# Substitutions in a minibinder against the copper chaperone PCu(A)C

The target was the copper chaperone PCu(A)C from Roseivivax marinus.

Target sequence: MFRPFTVALALLATPLAAQDEHAGHVAEAHGLHLLHPWTRATSGDTALVFVEIANEGRAAVTLTGASSPAAADGMLAGFRLGEGEGSYEAVGTVPLRPGASLELAPEQLVIRLDGLTQPLQKGGHLDVVLDTSAGPVAFEASIEAATARHHSHAGHAH

Starting binder sequence: SEEEEDALFQIFMLMQRYINDLLREGKDEEAREALELMKEMAERASGDYKKFFESFIKMYEKELASR

Modelled complex:
Amino acid sequence: MFRPFTVALALLATPLAAQDEHAGHVAEAHGLHLLHPWTRATSGDTALVFVEIANEGRAAVTLTGASSPAAADGMLAGFRLGEGEGSYEAVGTVPLRPGASLELAPEQLVIRLDGLTQPLQKGGHLDVVLDTSAGPVAFEASIEAATARHHSHAGHAH
Amino acid sequence: SEEEEDALFQIFMLMQRYINDLLREGKDEEAREALELMKEMAERASGDYKKFFESFIKMYEKELASR
Repeated sequence: MFRPFTVALALLATPLAAQDEHAGHVAEAHGLHLLHPWTRATSGDTALVFVEIANEGRAAVTLTGASSPAAADGMLAGFRLGEGEGSYEAVGTVPLRPGASLELAPEQLVIRLDGLTQPLQKGGHLDVVLDTSAGPVAFEASIEAATARHHSHAGHAH
Repeated sequence: SEEEEDALFQIFMLMQRYINDLLREGKDEEAREALELMKEMAERASGDYKKFFESFIKMYEKELASR
């Protein structure tokens, strides 16, 4: 009958998949899924925010900007080689079609925040808003070490 | 089509990582060649994808001109 096969399959697969899914998602709005948002600790005036963005909705979405209540100004910025963390310059809009994903990462494409109202300390969180054609997406970025190149392994499915 | 332009977008971002590595290693001639390929990708794009590609291309033109 159908009972024996159902029990065996359900017990082995479900718990592992559920744990992986919960660890990967941080924010979800307008069909967008934002994963692993992070930034570096800094006592300076500028923060760079990194996140993976997946468009799992049915409509194309255009990323148009970013902001934070902890900063005077924000933008989507592209990297050009320079000194220190490099030179990040404003880009216009970033298109993201249904089913596509985009990684905002160091030395590529980032959220840049200027005029920080307070230092960013490792272990804290930074409130960020991603502006899109479908509406705003609010999220929290984990503040990692000032020298970090990746998000922390602690507390993530890594 | 938008699907083709999204594929170009993904490849363009890989090229952007590559050109950064070339510049960091002082391989300016190879970086200029990579930039020409990125320009060709922008010529195949339209609308918001083209504007996005051109923003990066301008940045790299400035960098290579300073060398």

All structures and binding effects were computed rather than measured, and may be mistaken.

## Polar positions on helix 1

Trial 1 made the substitutions D6L/N20M. Binder D6 had formed a salt bridge with target R97, and N20 had rested against target F79. Predicted binding under D6L/N20M was impaired. L6 met target G99 and A100 instead, while M20 also reached target L81. The added nonpolar contact may not have repaid the loss of the salt bridge and of a hydrogen bond from binder Q16. The starting design remained the parent, the best design so far.

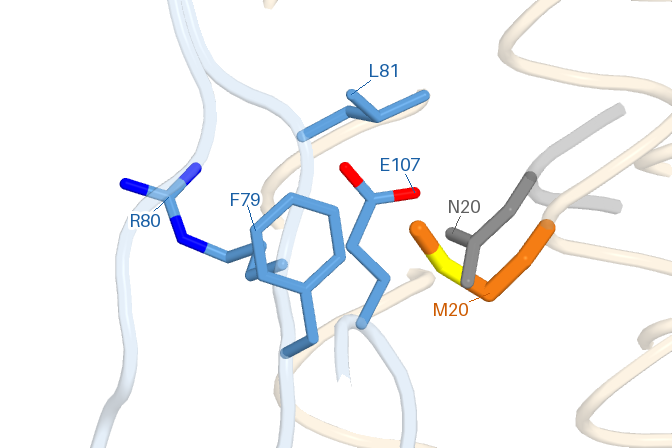
N20M near target F79, L81 and E107, with the old side chain gray, the new one orange and target residues blue. Here and below, any dashes link polar atoms that lie close in one sampled model; a bond that most other predictions lack is treated as absent in the text.

## Helix 3 and its connection to helix 2

Trial 2 introduced M59K, replacing a methionine that lay against target G78, R80 and E89. M59K was predicted to impair binding severely. No reliable binding pose emerged. Lysine plausibly put a charge where nonpolar packing was needed, next to the positive target R80.

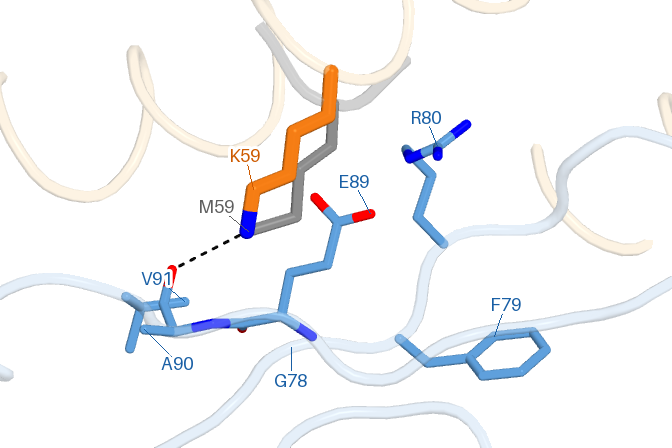
M59K beside target G78, R80 and E89.

Trial 3 tested R44K, at a helix 2 position without persistent target contact. With R44K in place, modelled binding was about the same as for the parent. The lysine preserved the charge and likewise stayed off the interface. It was not kept.

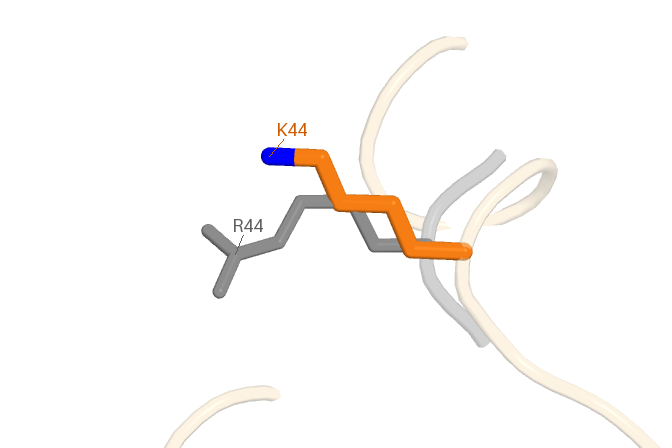
R44K, with no target residue near enough to draw.

Trial 4 combined K51A/F56Y. Binder K51 had no lasting contact, whereas F56 sat against target G78 and V91. Predicted binding under this pair was preserved, and the parent stayed. A51 remained free, and Y56 hydrogen-bonded to the backbone of target F79 and Q108 but left V91, perhaps an even exchange.

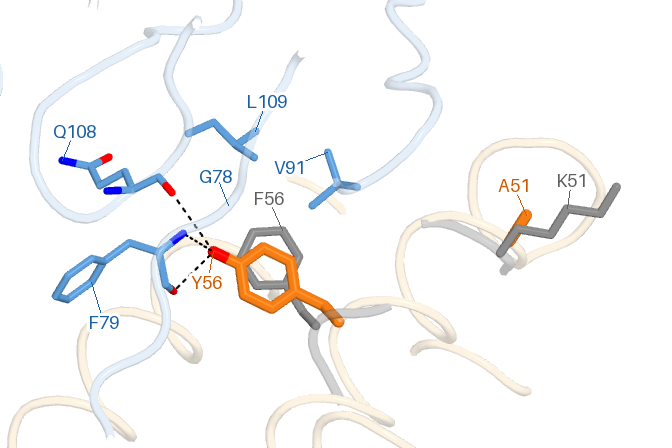
K51A/F56Y, shown with target G78, F79, V91 and Q108.

Trial 5, R24A/M59Y, replaced the arginine paired with target E107 and the methionine lying on target G78, R80 and E89. The pair was predicted to weaken binding greatly, and the binder could not be placed with confidence. The missing salt bridge, a poorly fitting rigid ring at position 59, or both could have been responsible.

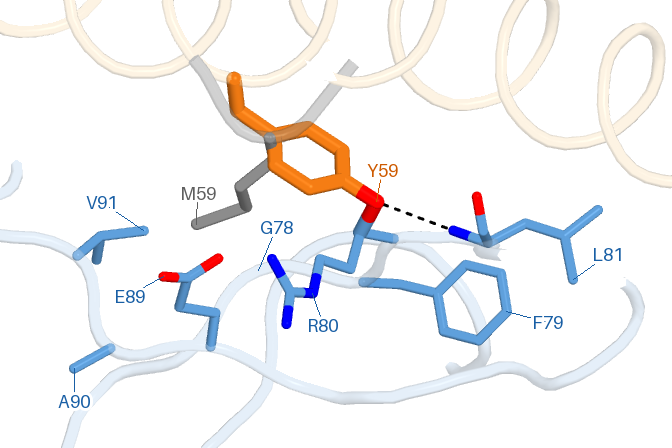
M59Y beside target G78, R80 and E89.

Trial 6 made F52L/K62R. Binder F52 had covered target V91, V94, P95 and L109, while K62 only grazed target R80 and E89. With both in place, predicted binding was stronger, and this design became the parent. L52 retained just target V91 and V94. R62 formed a salt bridge with target E89, which may have outweighed its closeness to the like charge of target R80.

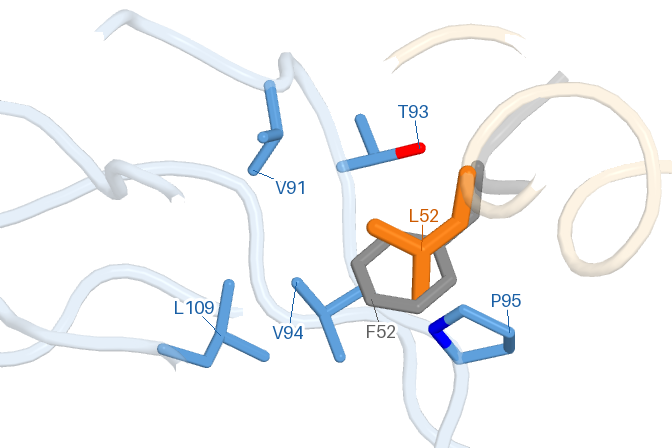
F52L among target V91, V94, P95 and L109.

Trial 7 placed G47P at the start of helix 3, where glycine had no stable target contact. Computed binding under G47P was improved, and the substitution was carried forward. Proline also stayed clear of the target, but neighbouring binder S46 gained a hydrogen bond to target R97. Proline restricts the backbone and often suits a helix's first turn, so it may have steadied the adjoining loop.

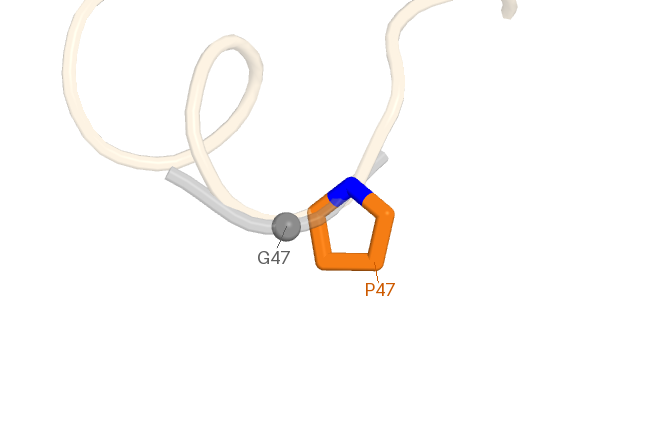
G47P, with no target residue close enough to appear.

Trial 8, L52F, restored phenylalanine where leucine touched target V91 and V94. L52F made no appreciable difference to predicted binding, so leucine stayed. The ring regained target P95 and L109, while binder F56 lost its contact with that leucine. This suggested that the gain in trial 6 came mainly from K62R.

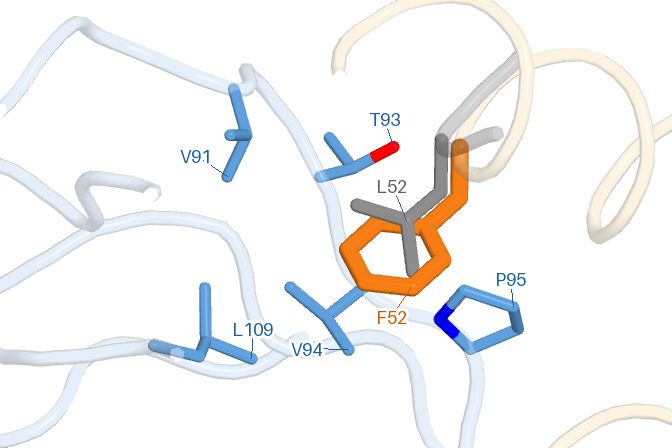
L52F among target V91, V94, P95 and L109.

## Contacts with the target backbone and the R97 loop

Trial 9 tested Q16T/D48E. Binder Q16 had hydrogen-bonded to the backbone of target F79 and E107, and D48 had leaned on target P95. With Q16T/D48E in place, modelled binding was weaker than for the parent. Threonine, apparently too short, made no regular contact, and E48 only brushed target P95. Either loss could have contributed.

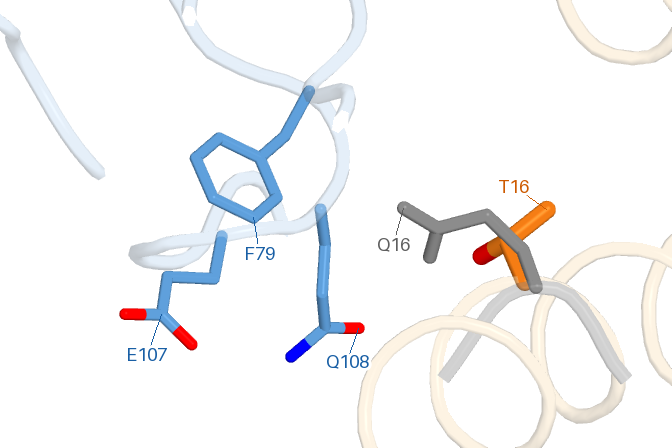
Q16T near target F79, E107 and Q108.

Trial 10, Q16T/Y60F, changed the same glutamine along with a tyrosine that hydrogen-bonded to the target F79 backbone and touched target R80. Predicted binding under Q16T/Y60F was preserved, and the parent was retained. Both positions lost their hydrogen bonds, but F60 still met target R80, and binder N20 bonded to the target F79 backbone, possibly compensating. This pointed tentatively to D48E as the liability in trial 9.

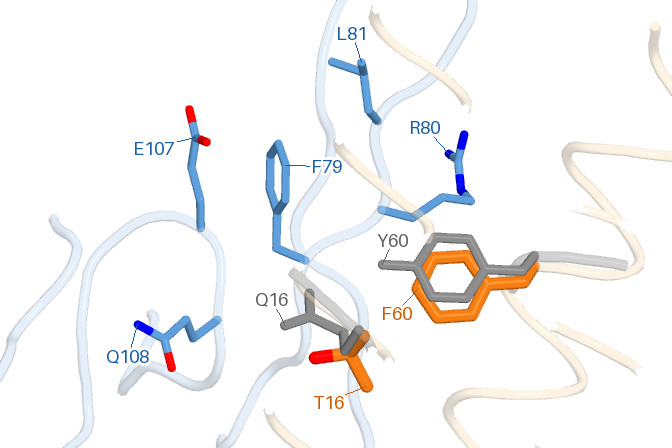
Q16T/Y60F near target F79, R80 and E107.

Trial 11 shortened a glutamate that touched target P98, through E2D. E2D was predicted to improve binding and entered the parent. Aspartate kept that contact and added packing and a salt bridge with target R97. The shorter side chain likely held the same charge in a more useful place.

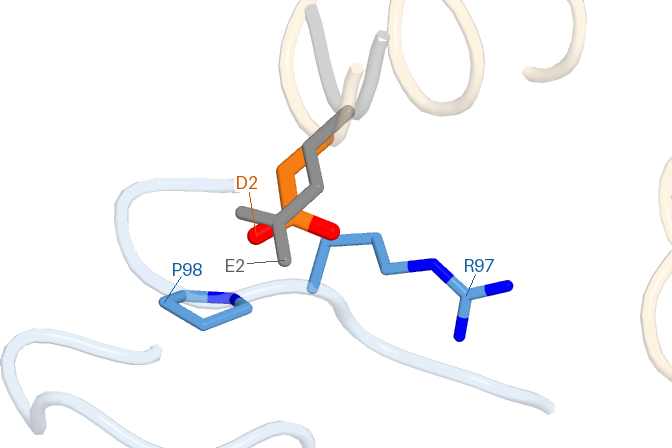
E2D beside target R97 and P98.

## The nonpolar centre and its polar rim

Trial 12 combined S55V/Y60F. Binder S55 had touched target V91, and Y60 had hydrogen-bonded to the target F79 backbone. With S55V/Y60F in place, computed binding was stronger, and both were kept. V55 lay against target V91, while F60 had no consistent contact. Valine probably matched this nonpolar neighbour better than serine had, although neither substitution was tested alone.

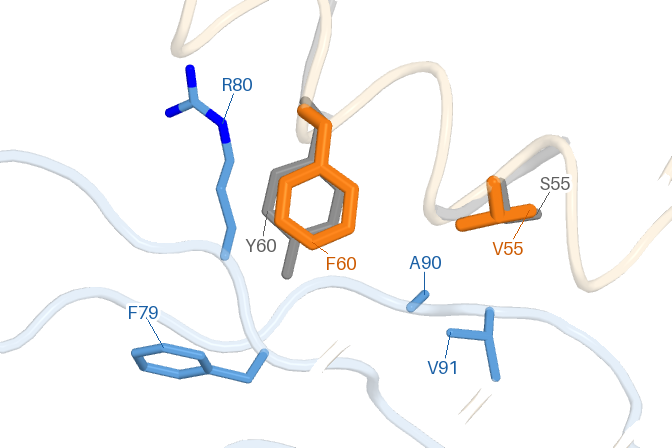
S55V/Y60F near target F79, R80 and V91.

Trial 13 made Q16M/D48E. In this parent, Q16 hydrogen-bonded to the target E107 backbone, and D48 touched target P95 and formed a salt bridge with target R97. Predicted binding under Q16M/D48E was greatly impaired. M16 made no sustained contact, and E48 kept target P95 but lost the salt bridge. Losing polar anchors on two helices at once may explain the large effect.

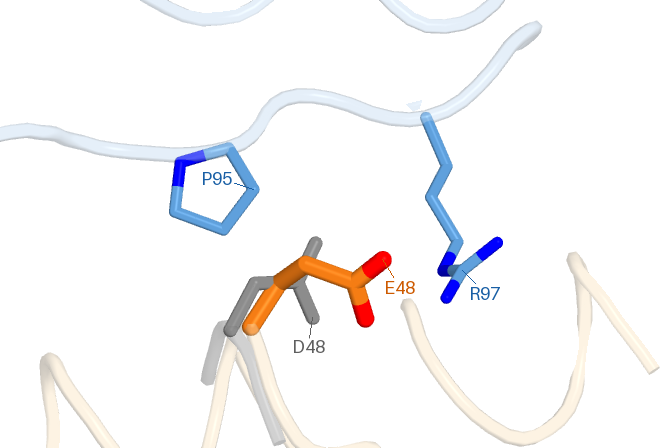
D48E beside target P95 and R97.

Trial 14, F56I, replaced the ring resting on target G78, V91 and L109. F56I was predicted to impair binding. Isoleucine scarcely reached target V91, and binder Q16 lost its hydrogen bond to the target E107 backbone. Hydrophobicity alone seemed insufficient without the reach and flat face of an aromatic ring.

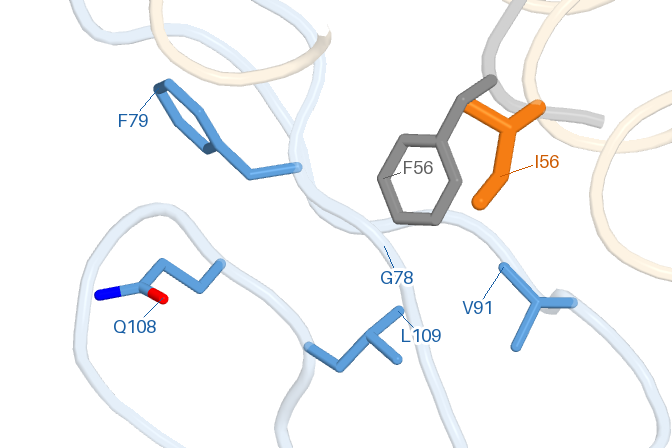
F56I among target G78, V91 and L109.

Trial 15 tested Q16M/R17I, altering the glutamine bonded to the target E107 backbone and the arginine lying along target Q108. With these in place, modelled binding was weaker than for the parent. I17 still touched target Q108, but M16 was disengaged. Methionine cannot donate glutamine's side-chain hydrogen bond, a plausible cost, although threonine had been tolerated here and R17I may have contributed.

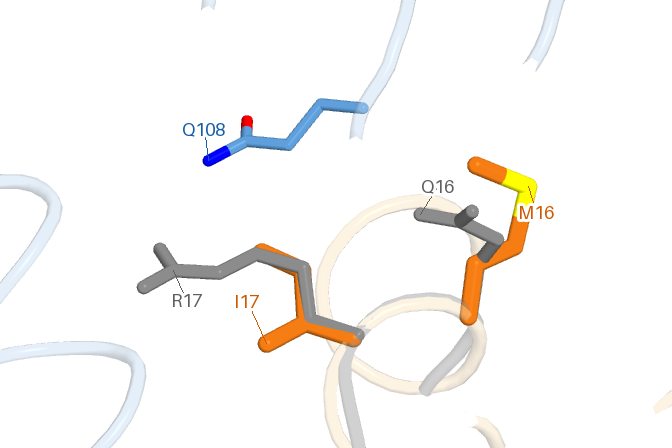
Q16M/R17I near target Q108, with the old binder overlaid on the new pose.

Trial 16 introduced D48M/F56S. Binder D48 had engaged target P95 and R97, and F56 had covered target G78, V91 and L109. Predicted binding under D48M/F56S was severely impaired. No dependable pose was available to inspect, but removing both a salt bridge and a central aromatic ring presumably left too little to seat the binder.

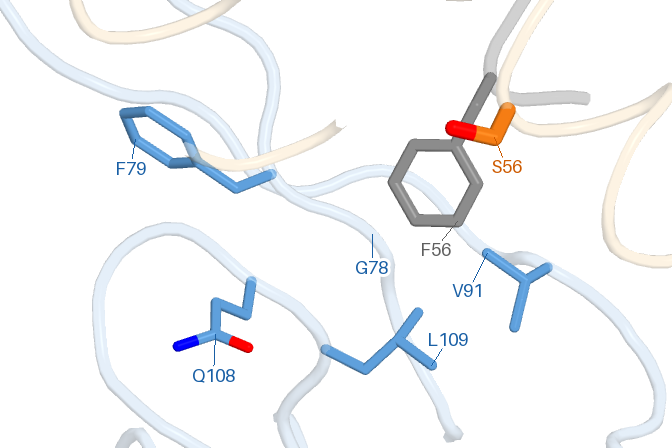
F56S among target G78, V91 and L109.

Trial 17, D6N, neutralised an aspartate that by then touched only target A100. D6N was predicted to leave binding essentially unchanged and was not adopted. N6 kept that contact and hydrogen-bonded to the target P98 backbone, while binder D2 lost its packing on that proline. The charge at position 6 was perhaps dispensable because binder D2 and D48 now paired with target R97.

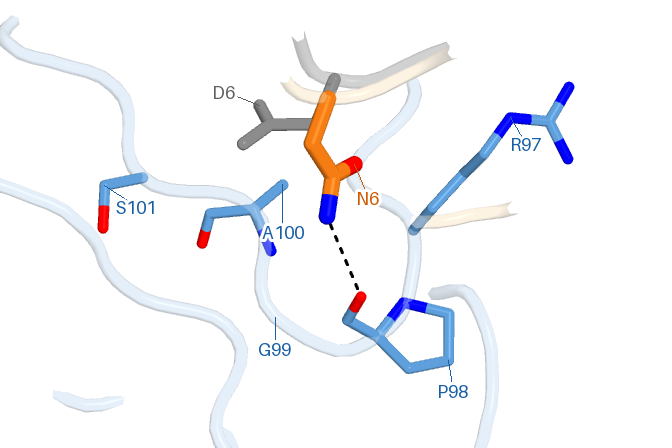
D6N near target R97, P98 and A100.

## The final interface

The best design came from trial 12 and carried E2D/G47P/F52L/S55V/Y60F/K62R. Its predicted binding was far better than that of the starting design, and its interface was modelled with confidence.

Final binder sequence: SDEEEDALFQIFMLMQRYINDLLREGKDEEAREALELMKEMAERASPDYKKLFEVFIKMFERELASR

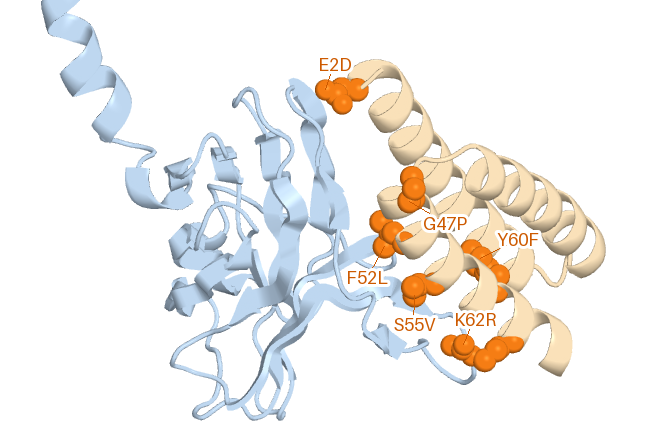
The final complex, with the target pale blue, the binder pale orange and side chains that differ from the start as orange spheres.

The predictions favored a nonpolar centre laid across the target's strands. This called for an aromatic ring at binder position 56, against target G78, V91 and L109, and methionine at 59, against target G78, R80 and E89. Valine appeared to suit binder position 55, and either leucine or phenylalanine served at 52. Binder F9 and M13 added packing but were never varied.

Around this centre, the predictions favored well-placed charges: aspartate rather than glutamate at binder position 2, and probably at 48, facing target R97, and arginine at binder position 62, facing target E89. Proline was favored at binder position 47 despite making no contact. Binder Q16 and R24 engaged target E107, though their individual worth was not isolated, and the hydroxyl at binder position 60 was dispensable.

The clearest choices to avoid were lysine at binder position 59 and isoleucine at 56. Paired substitutions that removed a salt bridge to target R97 or E107, or put methionine at binder position 16, were also consistently predicted to weaken binding.